Target, a DUF4174 domain-containing protein from Bacteriovoracales: MNSVILFSFLISGMLFSGEFRVIQCDETYHNLQSKVLKKNKFLAKDLKLQLQLKKEIQGCQLIGLDGGVKASSKKIFKLETLEALINSMPMRQAELREQGQNN

Starting antibody Fv, with heavy (H:) and light (L:) chains each numbered sequentially: VH: EVQLQQSGPGLVKPSQTLSLTCAISGDSITSKKFDDNWIRQSPSRGLEWLGRTLFLDVWFNDYAVSVKSRITINPDTSKNQFSLQLNSVTPEDTAVYYCARLYLRLLRGYLVSTKDVWGQGTMVTVSS VL: QAVVTQPASVSGSPGQSITISCTGTSSDIGGYNYISWYQQHPGKAPKLIIYEVSKRPSGISYRFSGSKSGNTASLTISGLQAEDEANYYCSSYANGLSFGGGTKVTVL

Modelled complex:
Amino acid sequence: MNSVILFSFLISGMLFSGEFRVIQCDETYHNLQSKVLKKNKFLAKDLKLQLQLKKEIQGCQLIGLDGGVKASSKKIFKLETLEALINSMPMRQAELREQGQNN
Amino acid sequence: EVQLQQSGPGLVKPSQTLSLTCAISGDSITSKKFDDNWIRQSPSRGLEWLGRTLFLDVWFNDYAVSVKSRITINPDTSKNQFSLQLNSVTPEDTAVYYCARLYLRLLRGYLVSTKDVWGQGTMVTVSS
Amino acid sequence: QAVVTQPASVSGSPGQSITISCTGTSSDIGGYNYISWYQQHPGKAPKLIIYEVSKRPSGISYRFSGSKSGNTASLTISGLQAEDEANYYCSSYANGLSFGGGTKVTVL
């Protein structure tokens, strides 16, 4: 069962998740990816990451805030890789400014 | 010295796929701290960023919202190239197309491009 | 979807200074430091001349300077020369990479 939360029930047949970045992993890597995120829960939360099981893929993939697939891995994503990828995204830079972090 | 050399047809018929290639010399497509971009320019739209690819342990792609349903950027490490494919073109896709490498530095949550290298440009006309 | 606005043209006489403005919103330019300027001569690719609001890449003349105040970034060209006649674009990376509409500089 996908754990993606439906945020707009007003649009029938459409799932819209503009608040979180999603890591989707197959059965082989889902639990391992979860363990990586738990090593630094603050960073995972700050990056707005959610983890989903997706049996149809091999490995893991990163879904951006715009719903697009931003990267794919044959295995898991390392946390430092996730941080580097997400920090290269313009919406991430907007988040950091709103949090009041210095340049 | 890094150089970007573009190739591809300059005339494409409506509804077909526009395909361009950017060859990189003097550095690897998997080198760090940059992204490789496609940017186009037309009189009506000016400079318009289309998308990028970069390698950070994995290949990362990011596409402009206006074209994301039609665009694919593919790296090819064996040829040290990256390509643009834009499907279902119309005359509004007529433009000069550039590939460009932007050298990025992350400064406390801000991305900064400190250096650029551009291809020579390819004029693409979409016409019957 | 231009996020930032530039004047269509600016002109000046040799030796004088001119300033090109780039205006956006507080989320585009205000507290955001990623503002770049590109120069483009006819038939050529754009070239980065200012990054991080006011910094010059290696090899760019000190005659080019940049600044920001409020929601407006500015490019100043001092000691205007004939080869400065070109189009100039500001660039913001606030909501993805975007460019202003460009400003044609004419040297009289």
């Amino acid at each position: 069962m996908n754990s993606v939360i439906l945020f707009s029930f007003l649009i029938s047949g459409m799932l819209f998740s503009g608040e979180f970045r999603v890591i989707q992993c197959d059965e082989t890597y889902h639990n391992l990816q979860s363990k990586v995120l738990k090593k630094n829960k603050f960073l995972a939360k700050d990056l707005k990451l959610q983890l989903q099981l997706k049996k149809e893929i091999q490995g893991c993939q990163l879904i951006g805030l715009d719903g697009g697939v931003k990267a794919s891995s044959k295995k898991i994503f390392k946390l430092e890789t996730l941080e580097a990828l997400i920090n290269s995204m313009p919406m991430r830079q907007a988040e950091l400014r709103e949090q009041g972090q210095n340049n | 010295e890094v150089q970007l050399q573009q190739s591809g047809p300059g005339l494409v018929k409506p509804s077909q796929t526009l395909s361009l290639t950017c060859a990189i010399s003097g550095d690897s497509i998997t080198s760090k701290k940059f992204d490789d971009n496609w940017i186009r320019q037309s009189p009506s739209r000016g400079l318009e960023w289309l998308g990028r690819t970069l390698f950070l342990d994995v290949w990362f792609n990011d596409y402009a919202v206006s074209v994301k349903s039609r665009i694919t950027i593919n790296p090819d490490t064996s040829k040290n190239q990256f390509s643009l494919q834009l499907n279902s073109v119309t005359p509004e896709d007529t433009a000069v197309y550039y590939c460009a490498r932007l050298y990025l530095r992350l400064l406390r949550g801000y991305l900064v491009s400190t250096k650029d290298v551009w291809g020579q440009g390819t004029m693409v006309t979409v016409s019957s | 979807q231009a996020v930032v606005t530039q004047p269509a043209s600016v002109s000046g006489s040799p030796g004088q200074s001119i300033t090109i403005s780039c205006t956006g919103t507080s989320s585009d330019i205000g507290g955001y430091n990623y503002i770049s300027w590109y120069q483009q001569h006819p038939g050529k690719a754009p070239k980065l001349i200012i990054y991080e609001v006011s910094k010059r890449p290696s090899g760019i003349s000190y005659r080019f300077s940049g600044s920001k105040s409020g929601n407006t970034a500015s490019l100043t060209i001092s000691g205007l020369q004939a080869e400065d006649e070109a189009n100039y674009y500001c660039s913001s990376y606030a909501n993805g990479l975007s460019f202003g509409g460009g400003t044609k500089v004419t040297v009289l």

All structures and binding effects described here come from computation, not from measurement.

## Step 1: H:F60H

The mutation H:F60H is predicted to weaken binding greatly. In the starting design, H:F60 in CDR-H2 rests against target K70, L85 and M89, whose side chains all offer nonpolar surface. Histidine keeps a flat ring but is smaller and more polar, and with it the antibody cannot be placed reliably on the target. This suggests that the site needs a hydrophobic ring. The starting design remains the baseline.

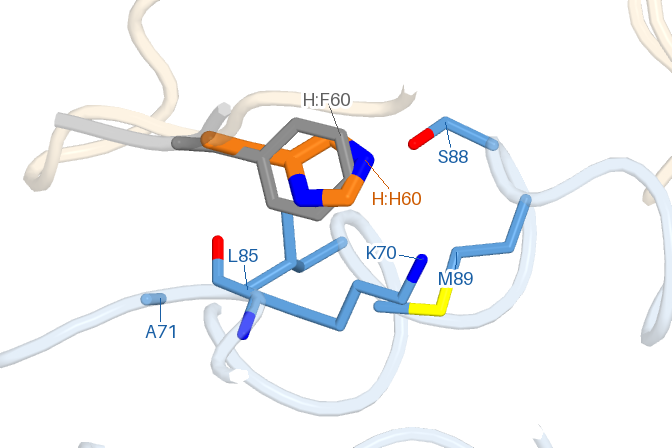
H:F60H beside target K70, L85 and M89, with the old side chain in gray, the new one in orange and target residues in blue. Throughout, dashed lines are the polar contacts of just the one model drawn; some don't hold up in repeat predictions, and the text doesn't count them.

## Step 2: H:D57S/H:F60W/H:Y110N/L:G96F

With H:D57S/H:F60W/H:Y110N/L:G96F, the modelled interface deteriorates sharply. In the baseline, H:D57 forms a salt bridge with target K78 and a hydrogen bond to T81, the backbone of H:Y110 bonds to target Q93, and L:G96 grazes target P90. Serine removes the charge, while tryptophan and phenylalanine add bulk that may not fit. No dependable pose emerges, and the loss cannot be assigned to any one mutation.

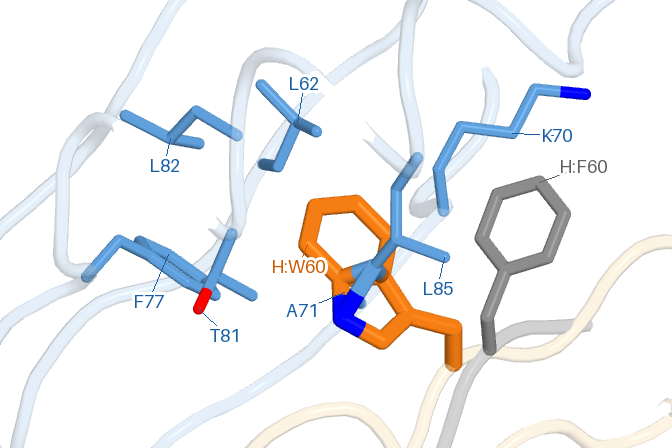
H:F60W among target K70, F77, T81 and L85.

## Step 3: H:L56P

Predicted affinity decreases steeply with H:L56P. The leucine, in CDR-H2, lies against A84 and L85 on a target helix, whereas the proline variant has no well-defined binding position. Proline has less reach, lacks a backbone NH and restricts the chain, so it may both remove packing and distort the loop.

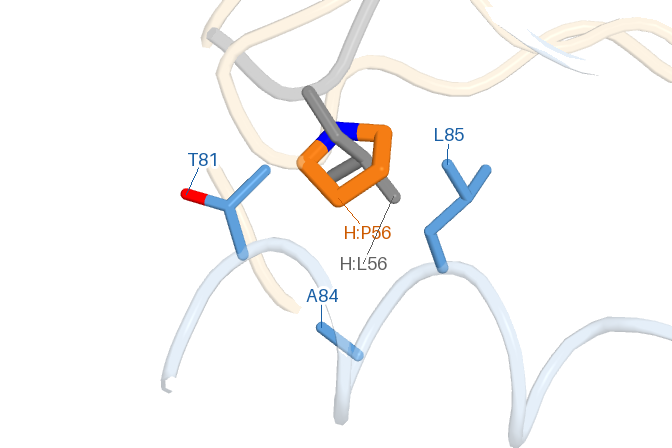
H:L56P next to target T81, A84 and L85.

## Step 4: H:R52E/L:S27Q

The pair H:R52E/L:S27Q is inferior by the score. H:R52 in CDR-H2 donates a hydrogen bond to the backbone of target S88, while L:S27 only brushes target R97. Glutamate cannot donate to a backbone carbonyl, which makes it the likelier cause. However, the variant's pose is uncertain, and the two mutations are not tested separately.

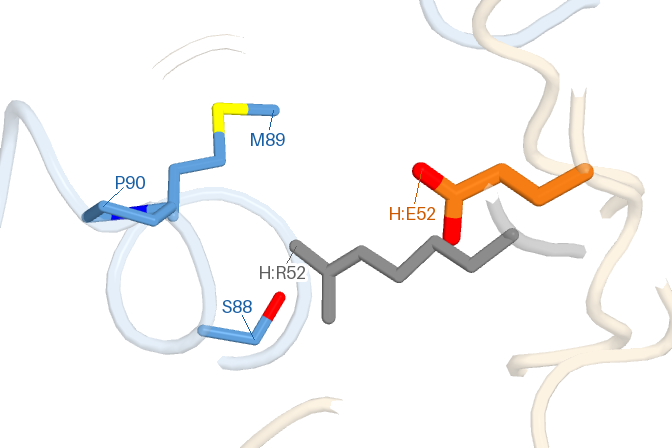
H:R52E near target S88, M89 and P90.

## Step 5: H:R52D/H:F60V/H:Y110F/L:G96R

The combination H:R52D/H:F60V/H:Y110F/L:G96R is predicted to be strongly deleterious. Aspartate cannot replace the arginine's bond to target S88, and valine is probably too short to span target K70, L85 and M89. H:Y110 also loses its hydroxyl, and a long, charged side chain arrives at L:96, near target P90. Without a trustworthy pose, these effects cannot be untangled. The starting design is still the baseline.

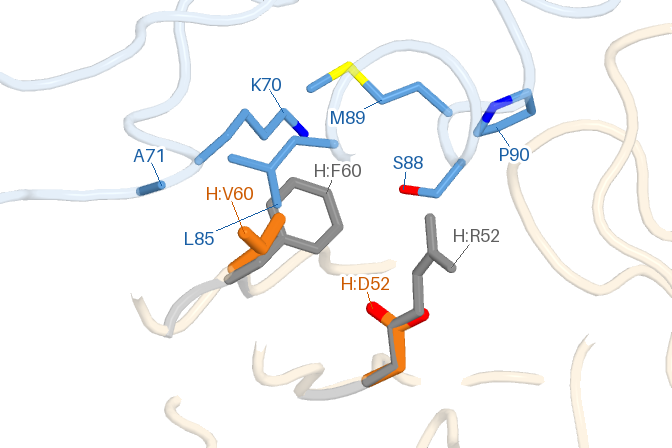
H:F60V and H:R52D, laid onto the baseline pose, with target K70, L85, S88 and M89.

## Step 6: H:L106D/H:R108I/H:G109R/H:Y110K

Changing CDR-H3 by H:L106D/H:R108I/H:G109R/H:Y110K is predicted to be roughly neutral. H:D106 keeps little of the leucine's contact with target N87, but H:I108 now packs there, where the old arginine merely skimmed target N102. H:R109 and H:K110 find no lasting partner, so the backbone bond from H:110 to target Q93 disappears. The pose shifts, and L:Y93 settles against target P90.

Gains and losses appear to cancel, suggesting that this loop has more than one way to meet the target. The baseline is unchanged.

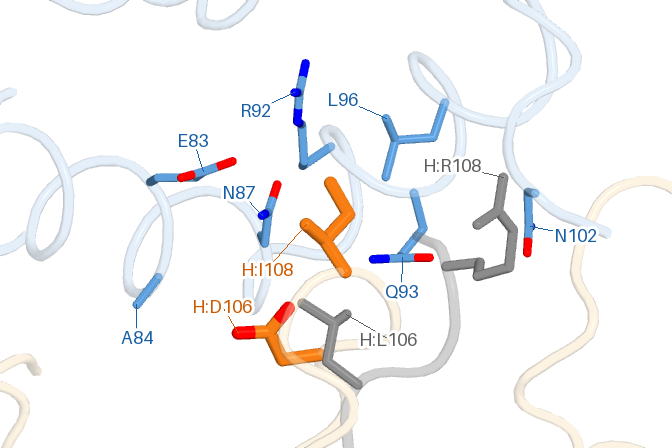
H:R108I and H:L106D near target N87, Q93 and N102.

## Step 7: L:Y32E

Predicted affinity increases with L:Y32E. The tyrosine in CDR-L1 packs against target R97. A glutamate might be expected to pair with that arginine, but it makes no persistent target contact. Instead the pose shifts: the backbone of H:G109 bonds to target R97, H:L106 packs against Q93, and H:V58 moves from target S73 and F77 to L85.

The benefit therefore seems indirect, perhaps because removing the ring lets CDR-H3 engage R97. This variant becomes the baseline.

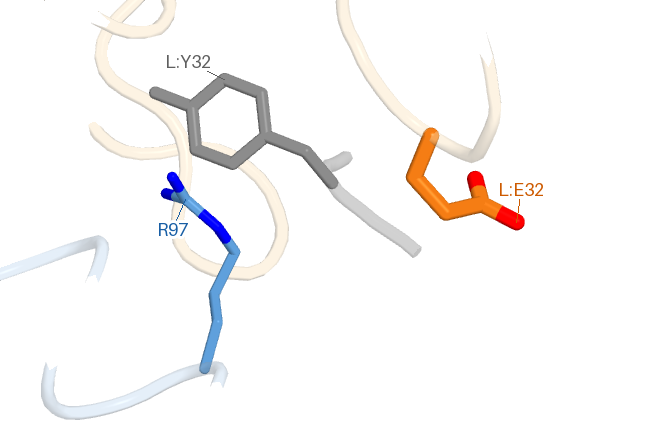
L:Y32E and target R97.

## Step 8: H:W59L/H:L106N/H:G109T/H:Y110W

H:W59L/H:L106N/H:G109T/H:Y110W is predicted to weaken binding substantially. In the new baseline, H:L106 packs against target Q93, H:G109 bonds to R97 through its backbone, and H:Y110 both packs against R97 and hydrogen bonds to it. All of these change at once, as does H:W59, which lightly touches target K70, A71 and S72.

Threonine may disfavor the glycine's backbone shape, and losing the tryptophan may loosen CDR-H2. The variant's placement is too uncertain to check either idea.

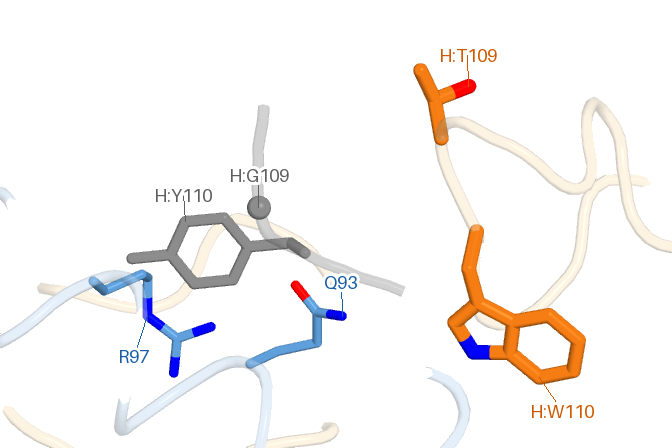
H:Y110W and H:G109T, laid onto the baseline pose, with target Q93 and R97.

## Step 9: H:Y110L

The modelled interface deteriorates with H:Y110L alone. Leucine still packs against target R97 but has no hydroxyl, and the hydrogen bond is lost. So are the H:G109 bond to R97 and the H:L106 packing on target Q93. H:V58 returns from target L85 to S73 and F77, and the backbone of H:L111 gains a bond to Q93, evidently without compensating. In this pose, the tyrosine seems to help hold CDR-H3 against R97, and the baseline keeps it.

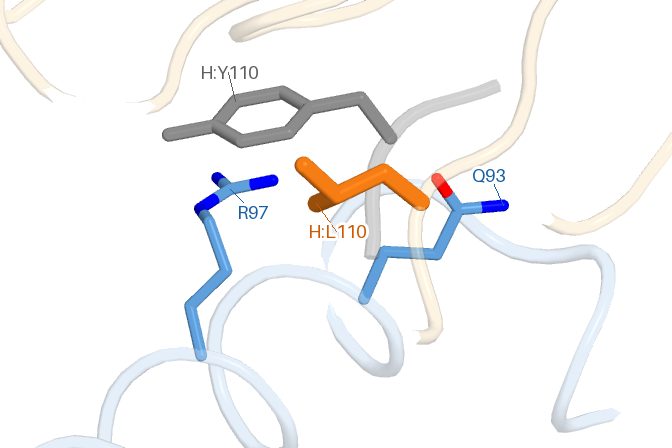
H:Y110L beside target Q93 and R97.

## Step 10: H:L54F/H:L56H/H:Y110L/L:E32S

The variant H:L54F/H:L56H/H:Y110L/L:E32S is superior by the score. H:L54 had no stable target contact, but the larger H:F54 reaches target L85 and S88. At H:56, histidine packs against target T81 and A84, where leucine lay against L85. H:L110 makes no sustained contact, and L:S32 just grazes target R97. As the pose shifts, H:V58 leaves target L85, H:L111 leaves P90, and the H:G109 bond to R97 is lost.

H:Y110L was predicted to be deleterious alone, yet here it is part of a gain. Broader CDR-H2 coverage of the target helix plausibly outweighs its cost, or the new pose no longer needs the tyrosine. This step cannot divide the credit, and all four mutations enter the baseline.

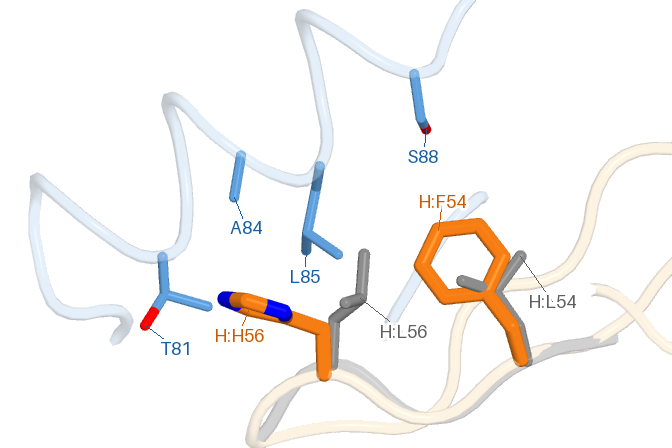
H:L56H and H:L54F along target T81, A84, L85 and S88.

## Step 11: H:L111I/H:V112H

H:L111I/H:V112H is predicted to be beneficial. Neither CDR-H3 position holds a steady contact with the target, before or after. The new interaction lies elsewhere, between the backbone of L:G31 and target R97. The mutations may adjust how the loops sit together, but the contacts do not reveal how. Both are carried forward.

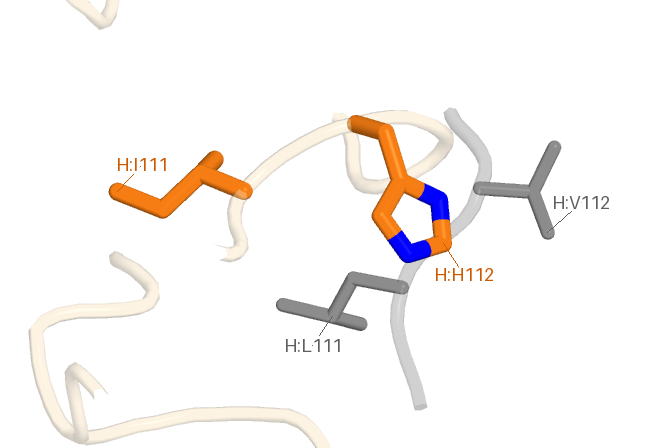
H:L111I and H:V112H, with the previous binder laid onto the new pose and no target residue close enough to be drawn.

## Step 12: H:V58T

Predicted affinity decreases markedly with H:V58T. The valine packs against target S73 and F77. Threonine, similar in shape, keeps the F77 contact and forms a hydrogen bond to the backbone of target S72, but no longer packs on S73. Burying a hydroxyl beside an aromatic ring probably costs more than the new bond repays. An added hydrogen bond is not automatically a gain, and valine stays.

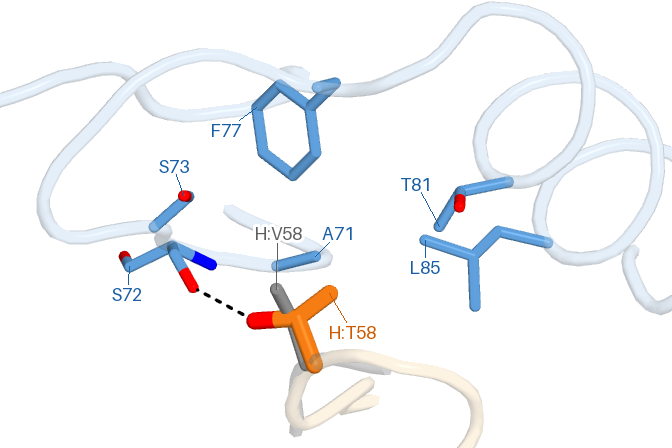
H:V58T beside target S72, S73 and F77.

## Step 13: H:R52L/H:F60W/H:L104A/H:L107F

H:R52L/H:F60W/H:L104A/H:L107F is far inferior by the score. Leucine cannot make the H:R52 bond to target S88, and tryptophan may crowd the site at target K70, L85 and M89. In the baseline, H:L104 only skims target S88, and H:L107 skims N87 and Q93. No reliable pose is found, so individual effects are unknown, but the result fits the earlier losses involving H:52 and H:60.

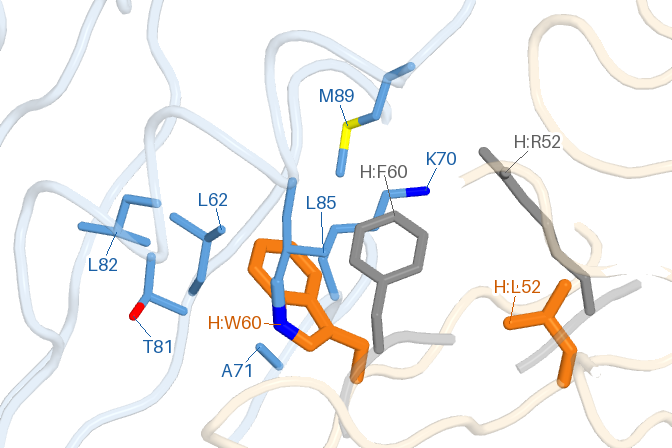
H:F60W and H:R52L with target K70, L85 and M89.

## Step 14: H:H56L

The reversion H:H56L is predicted to weaken binding. Leucine packs against target A84 and L85, giving up the histidine's contact with T81. With H:F54 already covering L85, a partly polar ring beside the threonine may be more useful than a second nonpolar group there. This isolates one mutation from step 10 and supports histidine in the current background, so it stays.

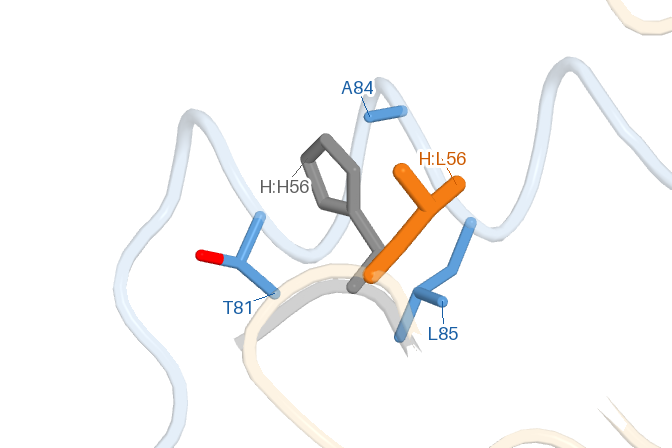
H:H56L against target T81, A84 and L85.

## Step 15: H:L106T

Predicted affinity is essentially unchanged by H:L106T. The leucine's backbone bond to target Q93 gives way to a bond between H:T106 and the backbone of target N87, while neighboring H:L107 gains packing on target Q93 and L96. CDR-H3 again seems to trade one set of contacts for a comparable one, and the baseline keeps leucine.

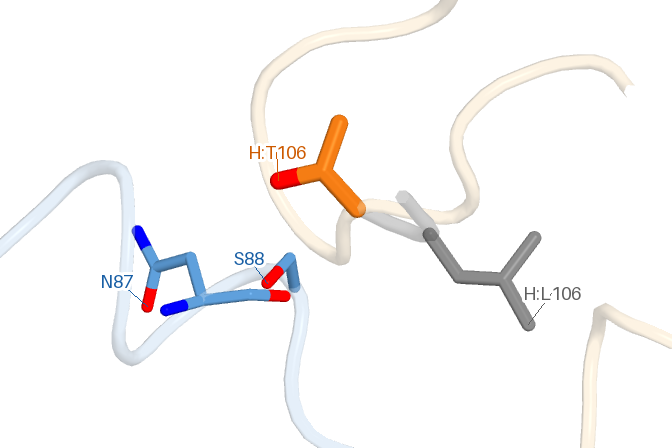
H:L106T near target N87 and S88.

## The final design

The best design overall is the one from step 11: VH: EVQLQQSGPGLVKPSQTLSLTCAISGDSITSKKFDDNWIRQSPSRGLEWLGRTFFHDVWFNDYAVSVKSRITINPDTSKNQFSLQLNSVTPEDTAVYYCARLYLRLLRGLIHSTKDVWGQGTMVTVSS VL: QAVVTQPASVSGSPGQSITISCTGTSSDIGGSNYISWYQQHPGKAPKLIIYEVSKRPSGISYRFSGSKSGNTASLTISGLQAEDEANYYCSSYANGLSFGGGTKVTVL

It differs from the start by H:L54F/H:L56H/H:Y110L/H:L111I/H:V112H/L:Y32S. Its predicted binding is far stronger, and its interface is modelled with confidence.

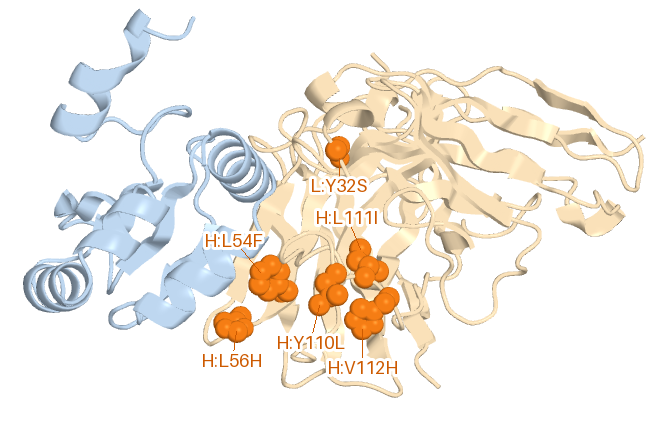
The final complex, with the target in pale blue, the binder in pale orange and the side chains that differ from the start as orange spheres.

## What this target wants

The predictions favor an interface built around CDR-H2. They prefer phenylalanine at H:60 against target K70, L85 and M89, nonpolar valine at H:58 against target S73 and F77, and histidine over leucine at H:56 beside target T81 and A84. Phenylalanine at H:54 extends this packing to target L85 and S88, although it is never tested alone.

Polar contacts surround that core. H:R52 bonds to the backbone of target S88 and H:D57 to T81. Every variant replacing either has lower predicted affinity, though always alongside other mutations. H:N61 and H:D62 engage target K70, and H:K68 bonds to the backbone of target D66, but these positions are not varied.

CDR-H3 and the light chain cover target S88, P90, Q93 and R97 and appear more adaptable. H:106 accepts leucine or threonine, and the predictions favor giving up tyrosine at L:32. They also favor isoleucine at H:111 together with histidine at H:112, despite the lack of direct contact.

The models argue against proline at H:56, polar replacements at H:58 or H:60 and, less certainly, resizing H:F60 or removing the hydrogen-bond donor at H:52.